# Minibinder mutations against a staphylococcal tRNA ligase domain protein

The target is a His/Gly/Thr/Pro-type tRNA ligase C-terminal domain-containing protein from Staphylococcus.

Target sequence: MDRFLGILLEHYSGKLPLWLSPNQVNIIPVNNKLHLHHASRIKKMLKSKGIRVNVDDAEEKMGYKIRNAQISKIPYTIVIGDDELNNHTLSVRKYNENKNEVYKIDEFIEKIVSEKVFS

Starting binder: SREKRMKLVPEIYKIAQKSLLQTIKSPIEDGDEKVKEIYRKDVSFLINLLKRLRKLYFELKNQ

The predicted pose of the binder on its target:
Amino acid sequence: MDRFLGILLEHYSGKLPLWLSPNQVNIIPVNNKLHLHHASRIKKMLKSKGIRVNVDDAEEKMGYKIRNAQISKIPYTIVIGDDELNNHTLSVRKYNENKNEVYKIDEFIEKIVSEKVFS
Amino acid sequence: SREKRMKLVPEIYKIAQKSLLQTIKSPIEDGDEKVKEIYRKDVSFLINLLKRLRKLYFELKNQ
């Protein structure tokens, strides 16, 4: 049996590992008028590293969009508001966690690119 | 267990198919060669993964 797949099956718990997830990162601008362009820039940076990423620009409440990303088991949800725009940071919520952690943009990109490689 | 693996492999196969679809639906057309190479490697990885999952399912079914 393929050793890689054996390990995957043994540890699979219904939670999608990053490399397998159809939607790896979901980016939510707090205010489309103010933050959508920056959210789109972040999407392009991630996509250029091979990350499957979407920007959720729906006219819905922030809490609803965050809940939908959790229901969809998306590994990372990024919120882009004034602080993130001004400080060049990302507010990141990992799947199944109840708090956001702040990353510098390059710091997060390095983290997710490293995590994408299964070993 | 074999029975658990027989149920999980098709589920993971469907997920991998969705990931491949998302990758090819969003081609990187305006990037340089380095970006296009990342895209090609991602597609190749997912195709290989699907082949390996199909082989594993066949092996489990024949045990």

All structures and binding outcomes here are computer predictions, not laboratory measurements.

## The edges of the interface

Q: Tyr39, on the binder's second helix, has no consistent contact with the target. What does Y39F do?

A: The mutant ranks level with the parent, here the starting design, and is not kept. Phe39 also finds no stable partner, so the lost hydroxyl seems to matter little. Elsewhere, binder Phe45 reaches target Met1 and Phe118, and binder Arg52 meets Met1, without evident benefit.

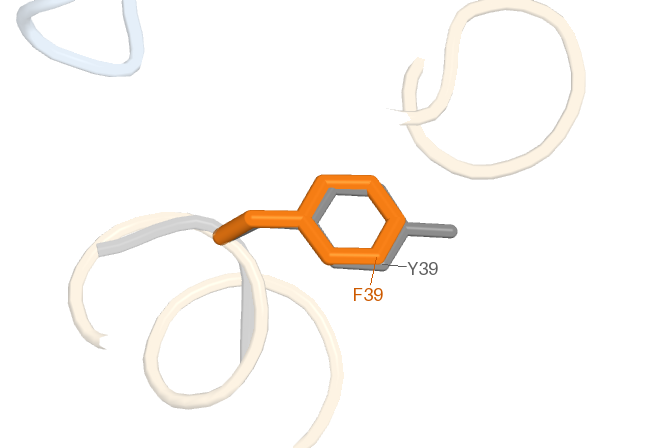
Y39F, with the old side chain gray and the new one orange; target residues, blue in the close-ups, are too distant to appear here. The close-ups each come from a single predicted structure, whose polar contacts are dashed; some don't hold up in repeat predictions, and the text doesn't count them.

Q: Glu11, on the binder's first helix, only grazes target Tyr12. How does the shorter acid in E11D fare?

A: Predicted binding is essentially unchanged. Asp11 has no steady contact, while the backbone of binder Ser26 gains a hydrogen bond to target Lys47. The glutamate probably contributes little to begin with.

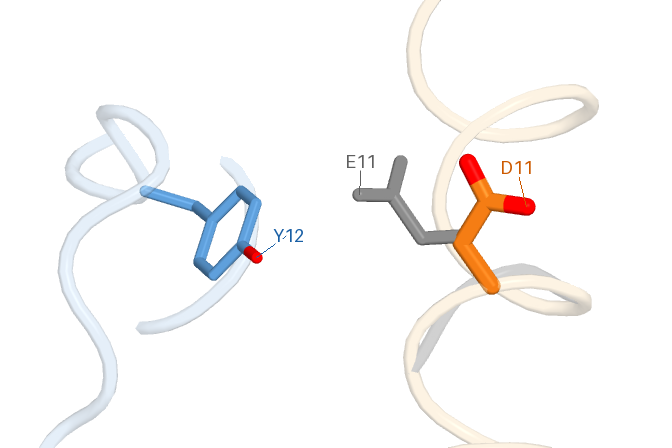
E11D beside target Tyr12.

Q: Binder Gln22, on the first helix, rests against target Pro22. What happens with Q22F?

A: It ranks about the same as the parent. The ring touches target Pro22, Asn23, Arg52 and Val53, and the backbones of binder Ser26 and Pro27 hydrogen-bond to target Lys47. Binder Ile38, however, loses target Lys49. The gains and the loss may offset each other.

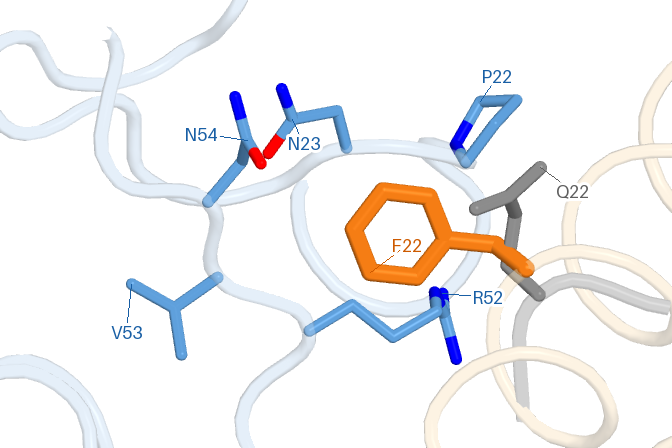
Q22F with target Pro22, Asn23, Arg52, Val53 and Asn54.

## Polar side chains on both helices

Q: Ser19, on the binder's first helix, hydrogen-bonds to the backbone of target Leu20. What is the effect of S19F?

A: The mutation is predicted to impair binding severely. No reliable bound arrangement emerges, so new contacts cannot be assigned. A serine this near the target's backbone probably leaves too little room for an aromatic ring.

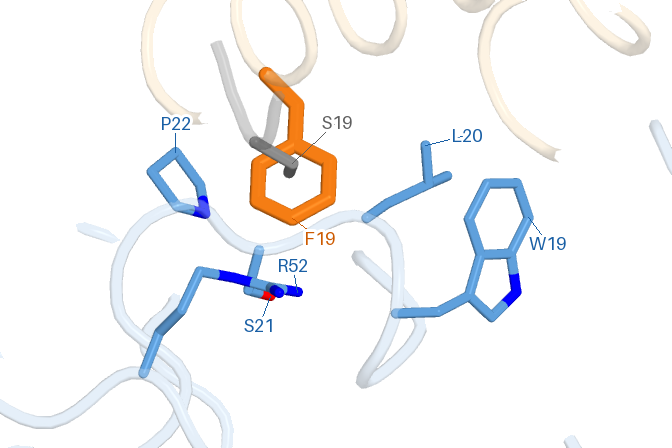
S19F with target Trp19, Leu20, Ser21, Pro22 and Arg52.

Q: S19E replaces the same hydrogen-bonding serine with another polar residue. How does it compare with the parent?

A: It ranks far lower, and its placement on the target is uncertain. Glutamate is considerably longer than serine and would bring a charge close to the target's backbone, so crowding and the cost of shedding water may both count.

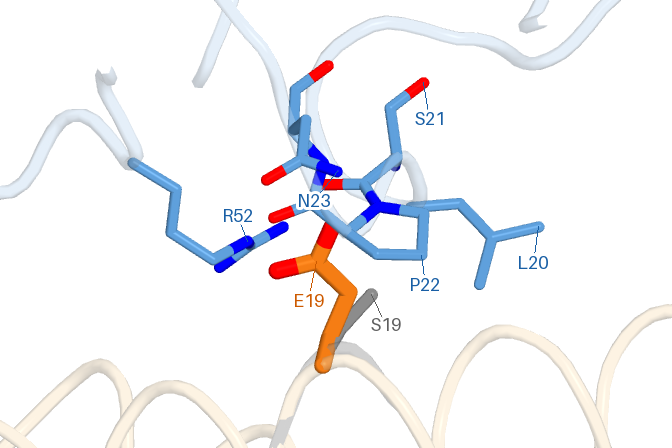
S19E laid onto the parent's pose, near target Leu20, Ser21, Pro22, Asn23 and Arg52.

Q: E11Q removes the charge from binder Glu11, which brushes target Tyr12, while preserving its length. What follows?

A: The ranking hardly moves. Gln11 makes no lasting contact with the target. Together with E11D, this suggests that neither the length nor the charge of the glutamate is important.

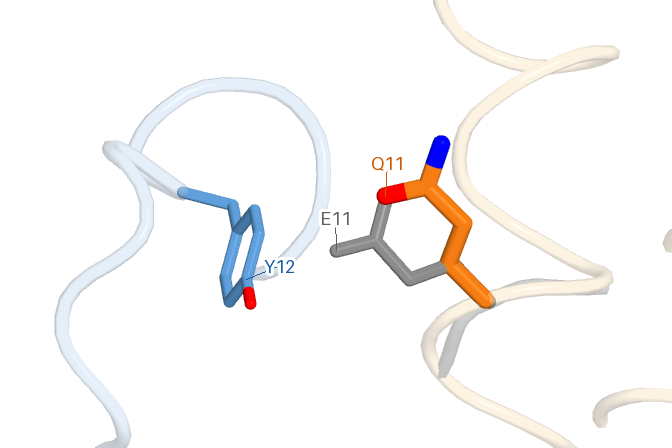
E11Q beside target Tyr12.

Q: Asp42, on the binder's second helix, forms a salt bridge with target Lys116. What does D42R do?

A: Predicted binding is greatly impaired, and the complex can no longer be modelled with confidence. The likely cause is that a longer, positive side chain replaces the acid, exchanging attraction to Lys116 for repulsion in an area that also holds target Arg52.

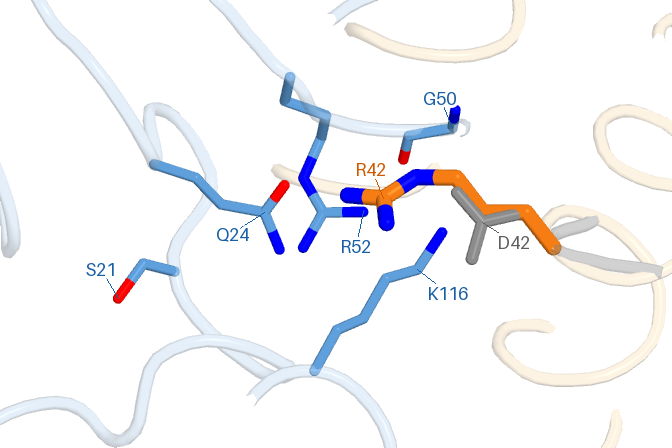
D42R laid onto the parent's pose, near target Ser21, Gln24, Gly50, Arg52 and Lys116.

Q: S19L puts an aliphatic side chain where binder Ser19 bonds to the backbone of target Leu20. How does this mutant rank?

A: Far lower than the parent, with no dependable bound structure. Aromatic, acidic and aliphatic replacements all fare badly, and all are larger than serine, which suggests a shortage of space. They also all remove the hydroxyl, so these mutants cannot separate the two explanations.

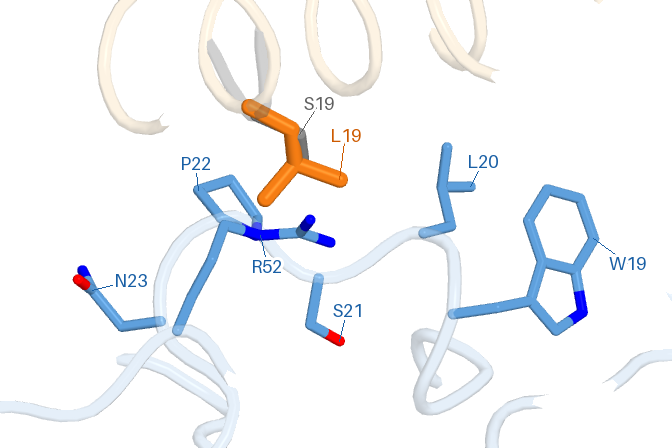
S19L laid onto the parent's pose, near target Trp19, Leu20, Ser21, Pro22, Asn23 and Arg52.

## Facing the target's Trp19 and N-terminal region

Q: Binder Phe45, on the second helix, lies against target Trp19. What comes of F45L?

A: There is no appreciable change in predicted binding. Leu45 still contacts Trp19, although binder Ile12 loses touch with target Leu20. A nonpolar side chain appears sufficient here, whether or not it is aromatic.

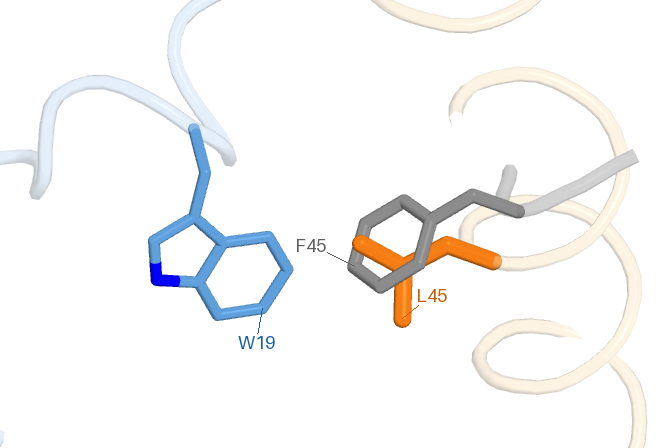
F45L beside target Trp19.

Q: Farther along that helix, binder Leu56 touches target Met1 and Leu5. How does L56V fare?

A: Mutant and parent rank about equally. The shorter Val56 has no consistent target contact, but binder Phe45 and Leu49 now meet target Met1, and Phe45 also reaches target Phe118. These contacts may make up for the loss.

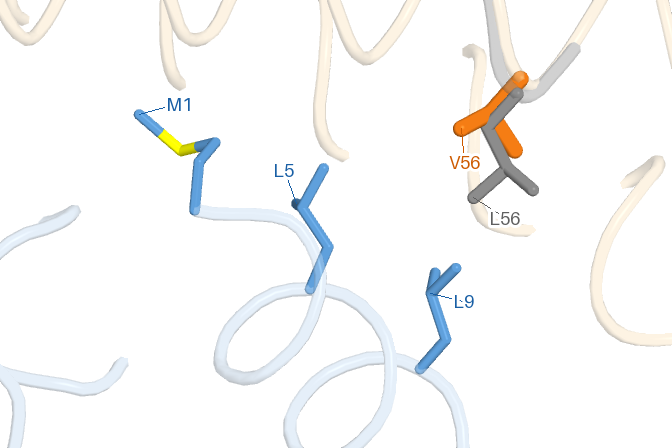
L56V with target Met1, Leu5 and Leu9.

Q: Arg5, early in the binder's first helix, leans on target Leu9. What is predicted for R5Y?

A: Binding stays much the same, so the starting design remains the parent. Tyr5 retains Leu9, adds target Met1 and hydrogen-bonds to target Glu10. The contacts do not explain why these additions bring no advantage.

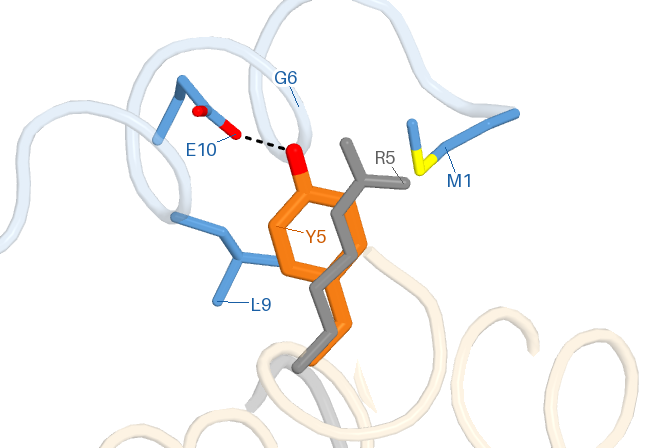
R5Y with target Met1, Gly6, Leu9 and Glu10.

## Around target Leu9, Leu20 and Arg52

Q: Binder Val9, on the first helix, sits against target Leu9. What happens when V9A shortens it?

A: The mutation is predicted to improve binding, and this mutant becomes the parent. Ala9 only skims Leu9, and binder Ile12 loses target Leu8, but the binder's N-terminus now engages target Glu10. The Ser1 backbone hydrogen-bonds to it, Lys4 hydrogen-bonds to its backbone, and Arg5 forms a salt bridge with it.

A plausible reading is that removing the branched valine lets this end of the helix settle closer to the target. Alanine also favors helical structure more than valine does.

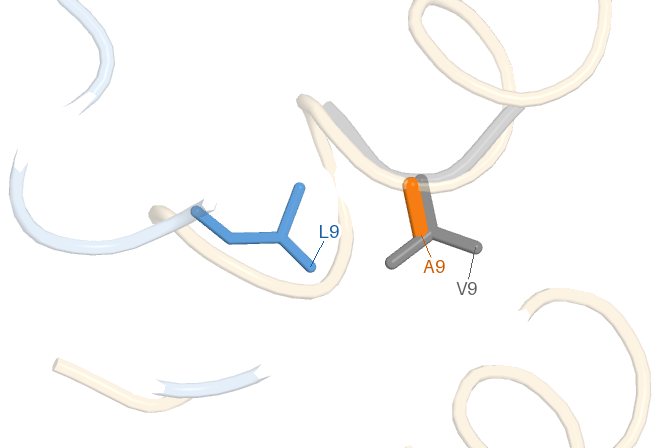
V9A beside target Leu9.

Q: Binder Ala16, in the middle of the first helix, makes only light contact with target Leu20. What does adding A16D to the V9A parent do?

A: The mutant ranks much lower and has no trustworthy bound pose. Aspartate probably forces a charge into a tight, nonpolar spot, and it is also a poorer helix former. Light contact does not necessarily mean that a position is free to vary.

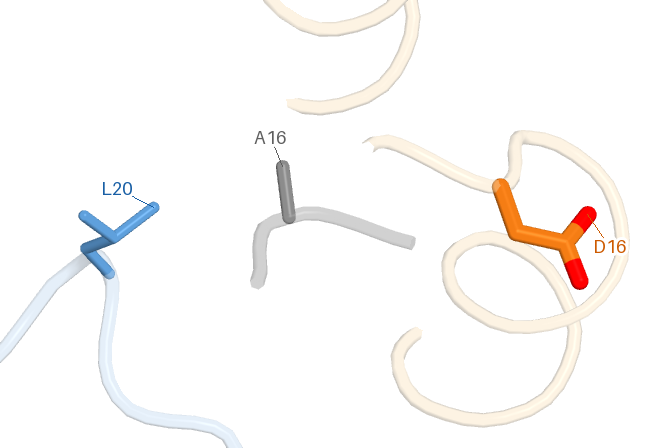
A16D laid onto the parent's pose, beside target Leu20.

Q: Binder Leu46, on the second helix, just reaches target Arg52. What is the effect of L46F?

A: It ranks higher than the parent and is carried forward, making V9A/L46F the new parent. Phe46 lies against target Arg52, while the backbone of binder Pro27 loses a hydrogen bond to target Lys47. The larger ring probably fills space that leucine leaves open, and an aromatic face can interact favorably with arginine's positive charge.

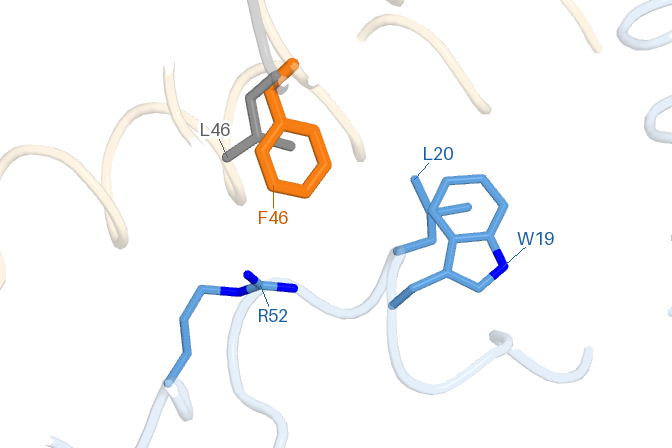
L46F with target Trp19, Leu20 and Arg52.

Q: In this parent, binder Ser19 still hydrogen-bonds to the backbone of target Leu20. How does S19A fare?

A: Predicted binding is about unchanged, and the parent stays. Ala19 cannot make the side-chain hydrogen bond and instead touches target Pro22. The hydroxyl thus seems dispensable, at least in this parent, which makes bulk the likelier problem with phenylalanine, glutamate and leucine.

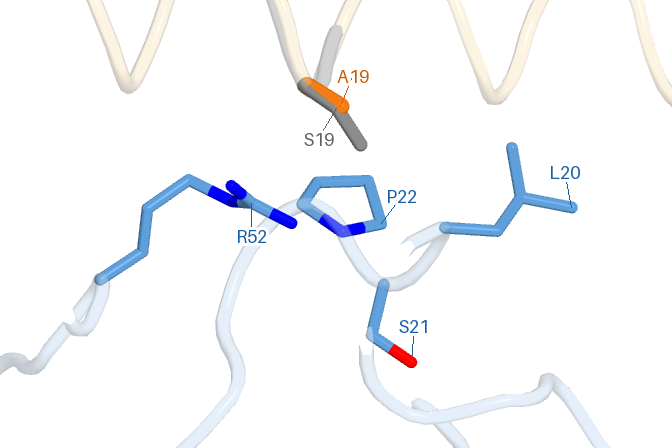
S19A with target Leu20, Ser21, Pro22 and Arg52.

Q: Binder Ala9 lightly touches target Leu9. What does A9P do?

A: It is predicted to impair binding sharply, leaving no credible model of the complex. Proline lacks the backbone amide hydrogen that a helix needs, and its ring restricts the backbone. It probably distorts the segment that presents binder Lys4 and Arg5 to target Glu10.

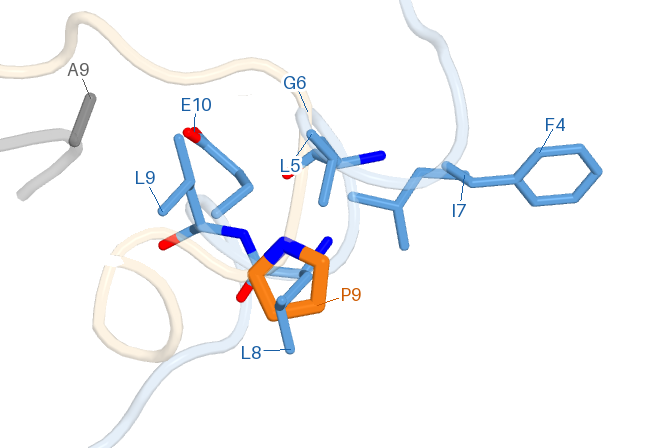
A9P laid onto the parent's pose, near target Phe4 through Glu10.

## What the target wants from a binder

The best design is V9A/L46F, which ranks higher than the starting binder and has a confidently predicted interface.

Its sequence: SREKRMKLAPEIYKIAQKSLLQTIKSPIEDGDEKVKEIYRKDVSFFINLLKRLRKLYFELKNQ

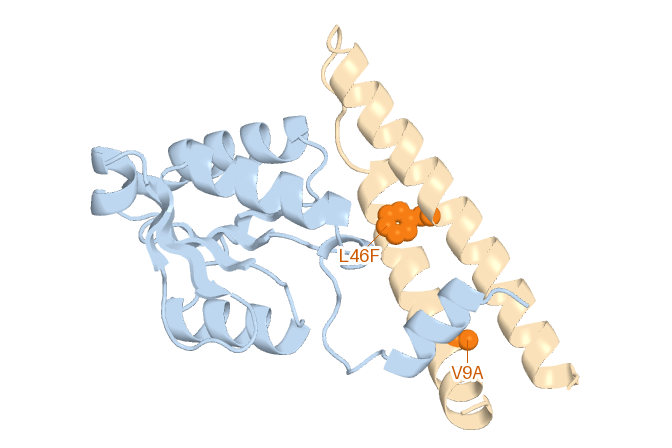
The whole final complex, with the target pale blue, the binder pale orange and the side chains that differ from the start as orange spheres.

The predictions favor nonpolar side chains on both binder helices. On the first, Leu8, Ile12 and Ile15 together cover target Leu9, Tyr12, Leu16, Leu20 and Pro22. On the second, Phe45 and Leu49 meet target Trp19, while Leu49, Leu53 and Leu56 meet target Leu5. Of these, only positions 45 and 56 are tested, and they tolerate leucine and valine respectively.

Complementary charges flank this surface: binder Arg5 pairs with target Glu10, binder Asp42 with target Lys116, and binder Arg52 with target Asp2. The predictions support keeping the acid at binder position 42 and placing phenylalanine at 46, against target Arg52.

They also favor small residues where the first helix approaches the target: alanine at binder positions 9 and 16, and serine or alanine at 19. The changes to avoid are bulk at 19, aspartate at 16, charge reversal at 42 and proline at 9. The substitutions tried at binder positions 5, 11, 22 and 39 make little predicted difference, even when they add contacts.